Side-chain swaps in a nanobody against the UPF0250 protein SO_1163

The target is the UPF0250 protein SO_1163, from Gammaproteobacteria: MLNTKFDELMEFPCAFPFKVVGDAHETLTDRVVAVVQKHAPGDYSPTVKASSKGSYYSVTIRVTVTSKDHIETLYTELANIEGVRRVL

The starting nanobody, numbered sequentially along its chain rather than by an antibody scheme, is: EVQLVESGGGLVQTGGSLRLSCTASGSISSLYFMGWYRQVPGTQYELVAGILSYGFEIYEDSVKGRFTISRDNAKNTLYLQMNSLKPEDTGMYYCAGEYLDEPDRSWGQGTQVTVSS

Computed backbone of the complex, before any changes:
Amino acid sequence: MLNTKFDELMEFPCAFPFKVVGDAHETLTDRVVAVVQKHAPGDYSPTVKASSKGSYYSVTIRVTVTSKDHIETLYTELANIEGVRRVL
Amino acid sequence: EVQLVESGGGLVQTGGSLRLSCTASGSISSLYFMGWYRQVPGTQYELVAGILSYGFEIYEDSVKGRFTISRDNAKNTLYLQMNSLKPEDTGMYYCAGEYLDEPDRSWGQGTQVTVSS
Repeated sequence: MLNTKFDELMEFPCAFPFKVVGDAHETLTDRVVAVVQKHAPGDYSPTVKASSKGSYYSVTIRVTVTSKDHIETLYTELANIEGVRRVL
Repeated sequence: EVQLVESGGGLVQTGGSLRLSCTASGSISSLYFMGWYRQVPGTQYELVAGILSYGFEIYEDSVKGRFTISRDNAKNTLYLQMNSLKPEDTGMYYCAGEYLDEPDRSWGQGTQVTVSS
């Protein structure tokens, strides 16, 4: 599912922005934070913006990641959230 | 809204190479994500390759090792180098761009890639 060439470009730990785009629902942000907390406990202040038509939300959350595997786990788990359309 | 224009498509034989270009009307340095999608007639769009502003590259399994995405911020251009082309790579290739905090995505008009046996 996720194919990356990440190892050559980053030093860990680092702050990594995850962008989650999903169906517009009042619980989306809380569900994103819950997944992030499971894999990277911390204090989070994600930003949320609605699409121009209002059908989607974009949730941006910055997470300190410790390895390529940590990033890939977060991508996989965030993509599994119900109503999520893409994770970048 | 950034405007994206693709070029470089064409007809090529199996085993050949093509380089697609996607030029932006504005600075691409502010785009968090840029990527190439393709559509074979009668199918859904699929991500071929993507690149994040930090240089993080994403490839579909079927193109890994054969295609290379890159971007040149000074030229406001995204590239897709396509090597060892196969007939199944045939399709319309679209450039897409997305800002970090914006759910809406910008799309190019597409460029046709046709790989003959």

Every structure and every effect on binding described here is a computed prediction, not a measurement.

1. The first variant is L100D. In the starting design, Leu100 of the nanobody's CDR3 rests against the target's Pro17 and Thr60, and its backbone forms a hydrogen bond with Thr60. The swap is predicted to be very harmful, so the starting design remains the running best. The variant cannot be placed on the target with confidence. Aspartate is close to leucine in size but is charged, and the likely problem is the cost of drawing a carboxylate out of water onto a surface that suits a nonpolar side chain.

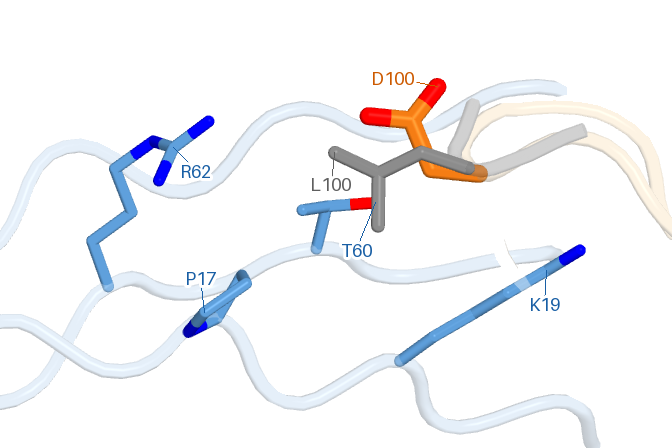
L100D is laid onto the earlier design's pose, with the old side chain in gray, the new one in orange and the target's Pro17, Lys19, Thr60 and Arg62 in blue. Dashes in these pictures mark polar contacts in a single prediction; the text counts only contacts that most of the models share.

2. F33K/L100P changes the same leucine together with Phe33 in CDR1, whose ring lies against the target's last residue, Leu88. This variant scores below the running best and is set aside. Its position on the target is uncertain, so the explanation rests on chemistry alone. Lysine brings a charge to a hydrophobic contact, while proline lacks a backbone NH and restricts the shape of the loop. Either could account for the loss.

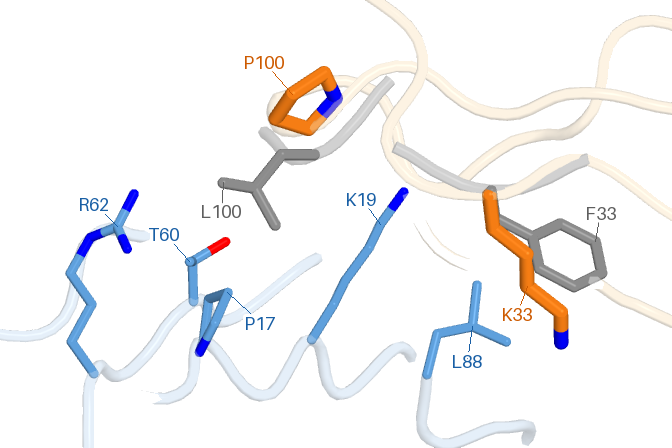
F33K/L100P is superimposed on the earlier pose, near the target's Pro17, Thr60 and Leu88.

3. Y54M/L100Y alters two nanobody residues that touch the target's Pro17: Tyr54 in CDR2 and, again, Leu100. The pair is predicted to bind much worse and is not kept. No reliable arrangement of the complex emerges. A tyrosine may be too bulky for the space that leucine fills beside the target's Thr60, although the methionine's share in the result is unknown.

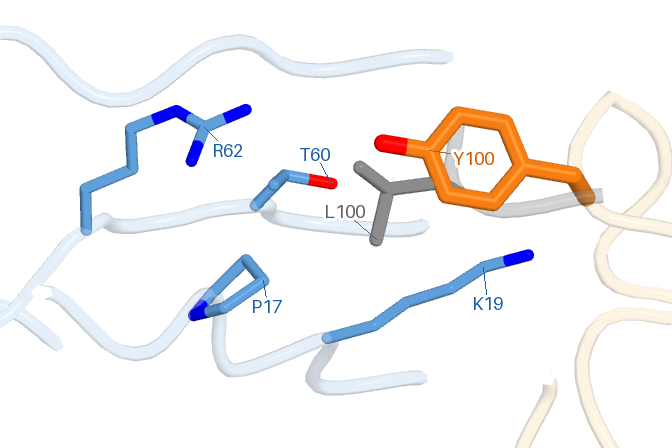
The L100Y swap is shown with the target's Pro17, Lys19, Thr60 and Arg62.

4. Y54S replaces only the CDR2 tyrosine that leans on the target's Pro17. The swap is predicted to be harmless but no improvement, and the starting design stays in place. Ser54 makes no lasting contact with the target. Since the ring can be removed at no evident cost, its contact with the proline probably contributes little in this design.

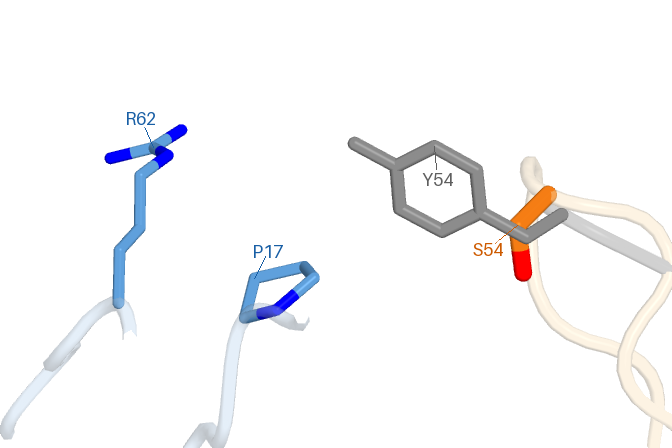
Y54S is shown beside the target's Pro17 and Arg62.

5. F56W/I58K changes two CDR2 residues that face the target's N-terminal region. Phe56 sits against the target's Thr4 and Phe6, and Ile58 only grazes its Leu2 and Asn3. The variant scores above the starting design and becomes the running best. Both positions now have different partners. Trp56 lies along the target's helix at Lys68, Ile71, Glu72 and Tyr75, while Lys58 lightly brushes the target's Tyr75, Val87 and Leu88. The broad indole ring can cover both hydrophobic side chains and the aliphatic stems of charged ones, which makes it a plausible source of the gain, but the two swaps are not tested separately.

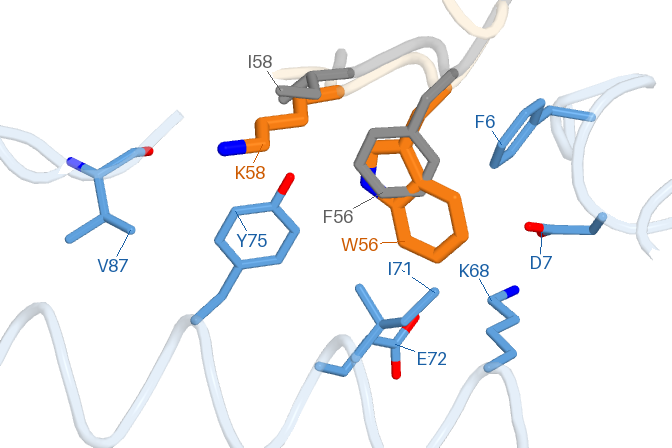
F56W/I58K is shown with the target's Phe6, Lys68, Ile71, Glu72, Tyr75 and Val87.

6. D101G/D104H removes two acidic side chains from CDR3. Asp101 forms a hydrogen bond with the target's Thr60, and Asp104 touches the target's Ser51 and bonds to both the side chain and the backbone of its Ser52. Against the new running best, the combination is predicted to be very harmful, and it is dropped. The variant finds no well-defined seat on the target. Glycine has no side chain to bond with the threonine and loosens the loop, and histidine is a poor mimic of a carboxylate, so both swaps may contribute.

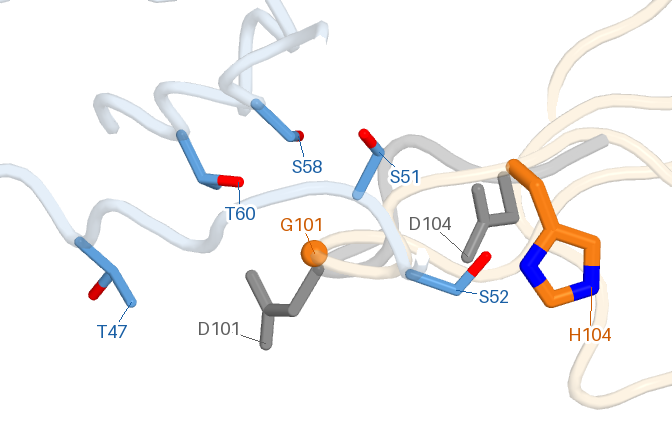
D101G/D104H is laid over the earlier pose, with the target's Thr47, Ser51, Ser52, Ser58 and Thr60.

7. G55N adds a side chain at Gly55, a CDR2 residue in glancing contact with the target's Phe6. The variant scores far below the running best, which is retained. The modelled complex is too uncertain to show new contacts. There may be no room for a side chain so close to the target's Phe6, or the CDR2 turn may depend on the backbone freedom of glycine.

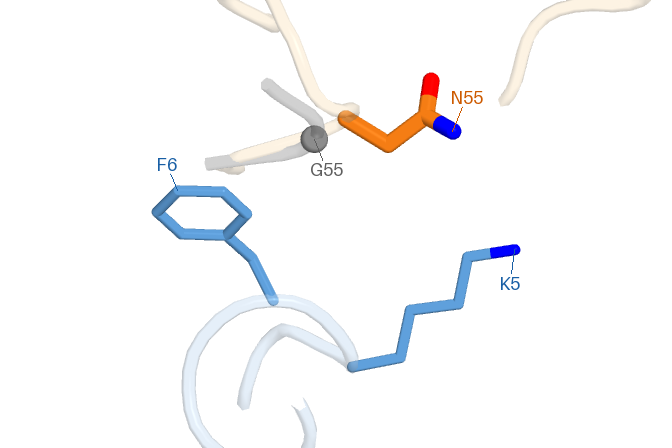
G55N is placed on the earlier pose, next to the target's Lys5 and Phe6.

8. K58M exchanges the CDR2 lysine, at this stage only lightly touching the target's Tyr75, Val87 and Leu88, for an uncharged residue of similar length. Predicted binding is essentially unchanged, and the lysine stays. Met58 settles against the target's Tyr75 and Leu88, while the nanobody's Leu100 loses its contact with Pro17. A positive charge therefore seems dispensable at position 58, where a long aliphatic chain may be enough.

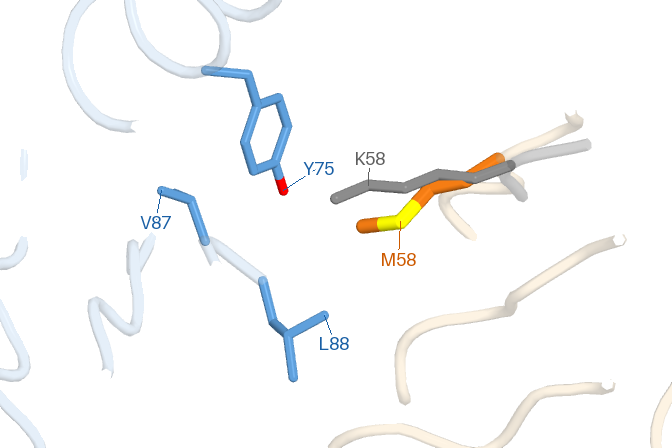
K58M is shown among the target's Tyr75, Val87 and Leu88.

9. D101Q acts on the CDR3 aspartate that is hydrogen-bonded to the target's Thr60, this time with no accompanying swap. The variant is predicted to bind far worse and is discarded. It has no dependable docking position. Glutamine can still form hydrogen bonds, but it is longer and neutral, which suggests that the site needs aspartate's short reach, its charge or both. Loss of this aspartate could by itself explain the result of variant 6.

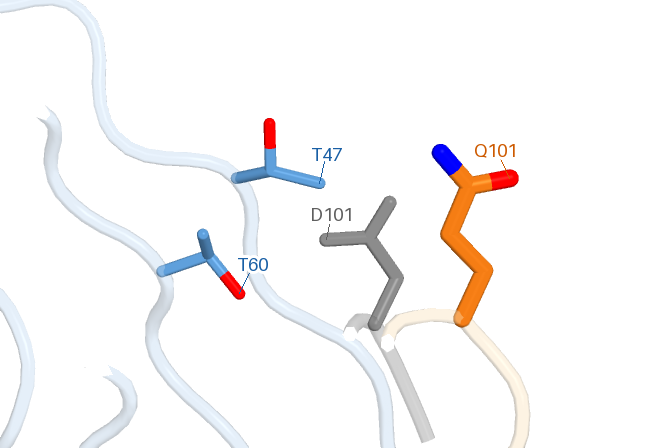
D101Q is overlaid on the earlier pose, near the target's Thr47 and Thr60.

10. Y59F/D104E combines two conservative swaps. Tyr59 in CDR2, which met the target's Asn3 and Lys5 in the starting design, no longer has a stable contact, and Asp104 in CDR3 holds the target's Ser51 and Ser52. The pair is predicted to be helpful, and both swaps enter the running best. Phe59 also stays clear of the target. Glu104 keeps the contact with Ser51 and the bond to the Ser52 backbone but loses the bond to that serine's side chain, and Tyr32 in the nanobody's CDR1 gains a contact with the target's Lys19. A small resettling of the loops is possible, but these contacts do not clearly explain the gain or assign it to either swap.

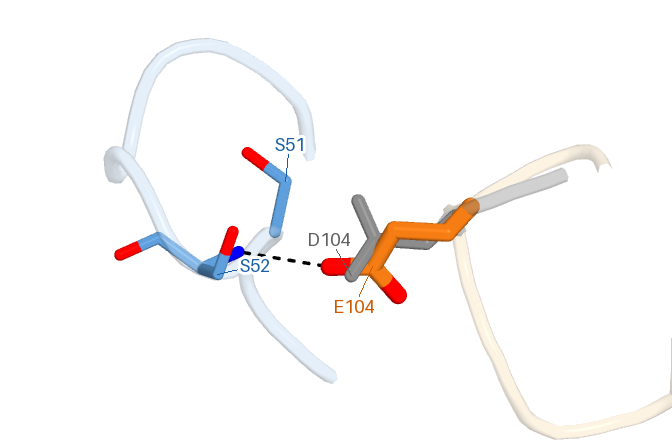
The D104E swap is shown with the target's Ser51 and Ser52.

11. E57K reverses the charge of Glu57, a CDR2 residue with no persistent target contact. The variant scores about level with the running best and is not adopted. Lys57 just reaches the target's Asn3 and Thr4, while the nanobody's Tyr32 parts from Lys19 and its Tyr54 from Phe6. Tolerance of either charge suggests that position 57 lies at the margin of the interface.

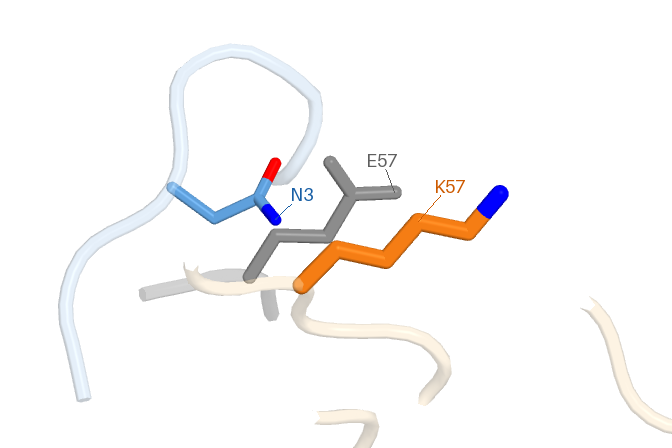
E57K is shown near the target's Asn3.

12. K58G/E102Q removes a charge from each of two loops. In the running best, Lys58 lies against the target's Tyr75 and bonds to the backbone of Val87. Glu102 in CDR3 forms a salt bridge with the target's Lys49 and, through its own backbone, a hydrogen bond with Lys19. The variant scores far below the running best and is not carried forward. The nanobody shifts on the target: Gly58 has no steady partner, and Gln102 retains the bond to Lys19 but loses Lys49 altogether. The nanobody's Tyr54 also leaves the target's Phe6, and Trp56 leaves Lys68. The missing salt bridge and the missing long side chain are both credible causes.

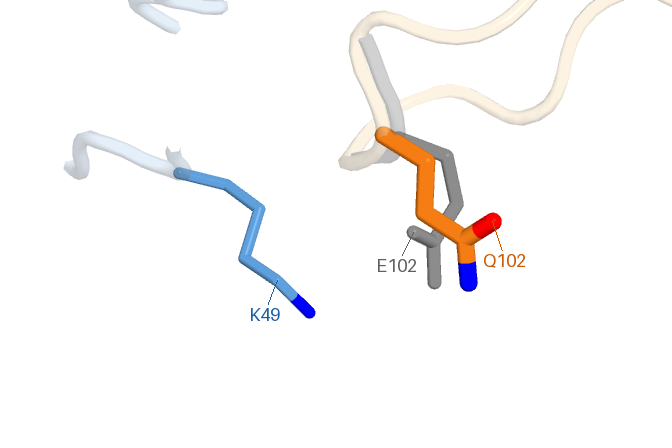
The E102Q swap is shown with the target's Lys49.

13. F33V/P103D shrinks the CDR1 ring that touches the target's Leu88 and replaces Pro103 in CDR3. That proline nestles among the target's Lys49, Ala50, Ser51 and Ser58, with its backbone hydrogen-bonded to Arg86. The swaps are together predicted to be very harmful, and neither is kept. No trustworthy pose results. Aspartate would give up both the close fit and the rigidity of proline, and valine may be too short to reach Leu88.

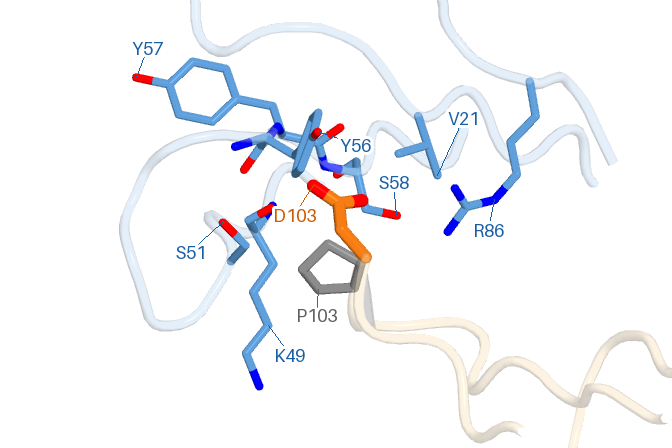
The P103D swap is laid onto the earlier pose, among the target's Val21, Lys49, Ser51, Ser58 and Arg86.

14. W56L/R105E changes Trp56, which covers the target's helix from Lys68 to Tyr75, and Arg105 in CDR3, which touches the target's Arg86 despite their like charges. The variant is predicted to bind much worse, leaving the running best as it is. Leu56 abandons the helix for the target's Thr4 and Phe16, and the nanobody's Tyr32 loses Lys19. This happens even though Glu105 forms a salt bridge with Arg86 and Glu104 gains a hydrogen bond to the target's Ser52. The simplest inference is that the new polar contacts cannot make up for the lost tryptophan surface, although the effect of R105E alone is unknown.

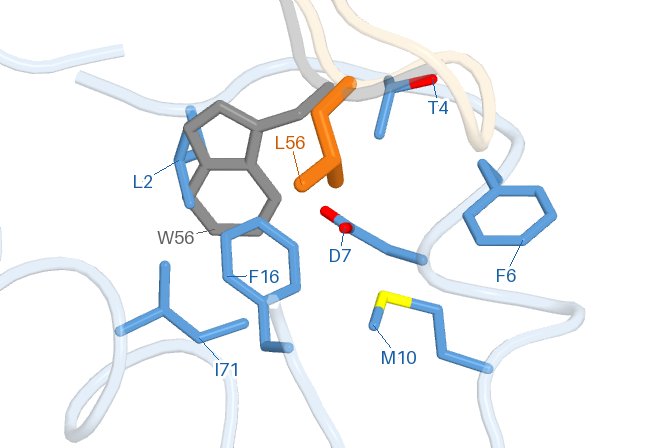
The W56L swap is shown with the target's Thr4, Phe6, Phe16 and Ile71.

15. D101N/P103V alters two CDR3 residues: the aspartate bonded to the target's Thr60 and the proline fitted against its Lys49, Ala50, Ser51 and Ser58. The result is a score far below the running best, and the variant is abandoned. Its placement on the target is unresolved. Asparagine keeps aspartate's size without its charge, which would fit a need for the carboxylate at position 101, but the loss of proline's backbone constraint could equally be responsible.

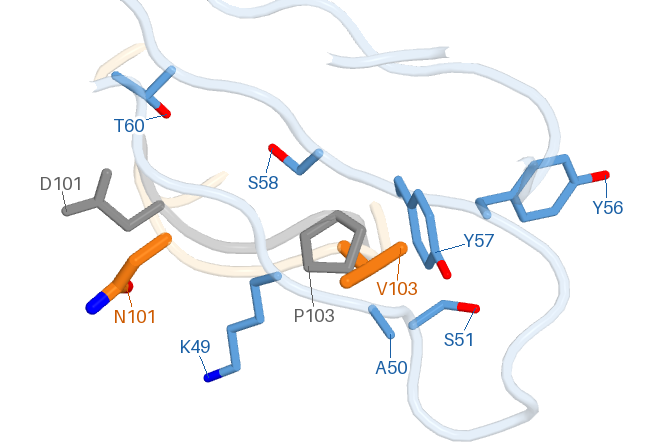
D101N/P103V is superimposed on the earlier pose, with the target's Lys49, Ala50, Ser51, Ser58 and Thr60.

16. K58R substitutes arginine for the CDR2 lysine that touches the target's Tyr75 and bonds to the Val87 backbone. The swap is predicted to be harmless, with no clear gain, so the lysine is retained. Arg58 preserves both interactions and also reaches the target's Leu88. Elsewhere, the nanobody's Tyr54 picks up the target's Phe16, and its Glu98 picks up Leu88. As with methionine, a long side chain appears to serve here whatever its end group, and the added contacts bring no evident benefit.

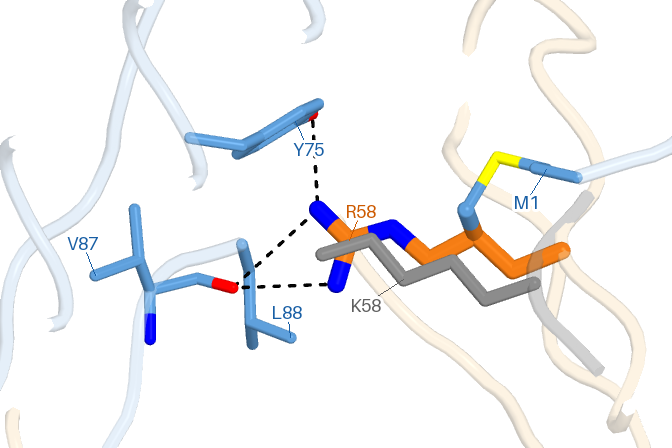
K58R is shown with the target's Met1, Tyr75, Val87 and Leu88.

17. F33W/Y99W enlarges two aromatic residues. Phe33 contacts the target's Leu88, and Tyr99 in CDR3 forms a hydrogen bond with the target's Lys19 through its backbone. The double swap is predicted to be very harmful and is left behind. The two proteins no longer adopt a convincing arrangement. One or both indoles may crowd the interface or distort the loops, so tryptophan's apparent value at position 56 is no general argument for larger rings.

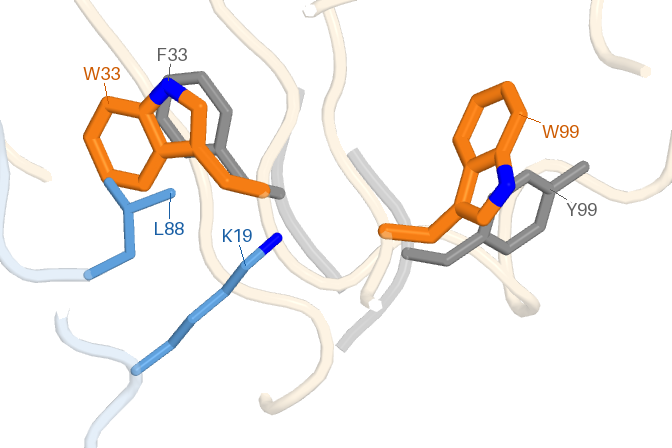
F33W/Y99W is laid over the earlier pose, beside the target's Lys19 and Leu88.

18. Y54S repeats the swap of variant 4, now in a design where Tyr54 touches the target's Phe6 as well as Pro17. This time the variant is predicted to bind better, and it becomes the running best. Ser54 only skims the target's Phe6 and Phe16, but its neighbours gain contacts. The nanobody's Leu52 meets Phe16, Gly55 forms a backbone-to-backbone hydrogen bond with Phe6, and Lys58 bonds to Tyr75. Removing the ring probably lets CDR2 settle closer to the target. Because the same swap makes no difference in the starting design, the benefit seems to depend on the swaps adopted since, perhaps those that bring CDR2 onto the helix.

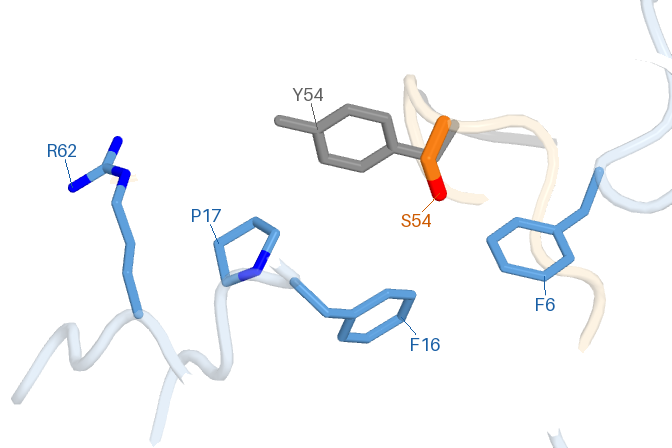
Y54S is shown with the target's Phe6, Phe16, Pro17 and Arg62.

The best design overall is variant 18, which carries Y54S/F56W/I58K/Y59F/D104E. It is predicted to bind far better than the starting nanobody, and its interface is modelled with confidence. Its sequence is: EVQLVESGGGLVQTGGSLRLSCTASGSISSLYFMGWYRQVPGTQYELVAGILSSGWEKFEDSVKGRFTISRDNAKNTLYLQMNSLKPEDTGMYYCAGEYLDEPERSWGQGTQVTVSS

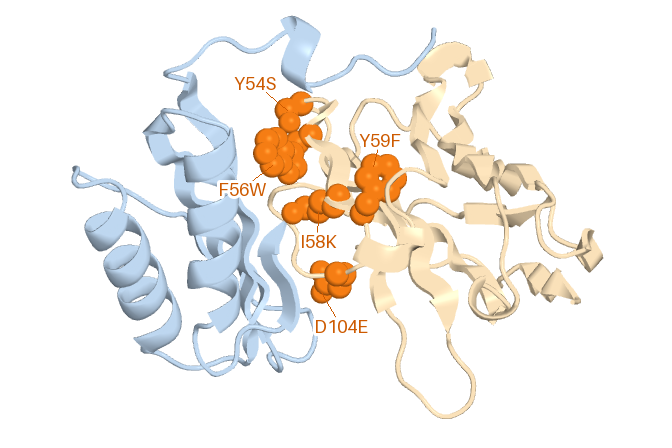
The whole final complex is shown with the target in pale blue, the nanobody in pale orange and the side chains that differ from the start as orange spheres.

The predictions favor a binder that holds the target's strands with CDR3 and an adjoining hydrophobic surface with CDR2. On the strands, they favor leucine at binder position 100 and aspartate at 101, both against the target's Thr60. The best design also keeps Glu98 paired with the target's Lys19 and Arg86, Glu102 paired with Lys49, Pro103 fitted against Lys49 to Ser51, and an acidic residue at 104 beside Ser51 and Ser52. The binder's Tyr32, Phe33 and Leu52 gather around the target's Leu88. These latter preferences are less certain, since the residues are changed only in pairs or not at all.

In CDR2, the predictions favor tryptophan at 56, spanning the target's Phe6, Phe16 and the helix from Lys68 to Tyr75. They also favor a long side chain at 58 against Tyr75, glycine at 55 and, once the rest is in place, a small serine at 54, while position 57 accepts either charge. The clearest things to avoid are aspartate at 100, glutamine at 101 and asparagine at 55, each predicted to be very harmful alone. The paired swaps further caution against replacing Phe33 or Pro103, shrinking Trp56, and giving up the side chain at 58 together with the charge at 102.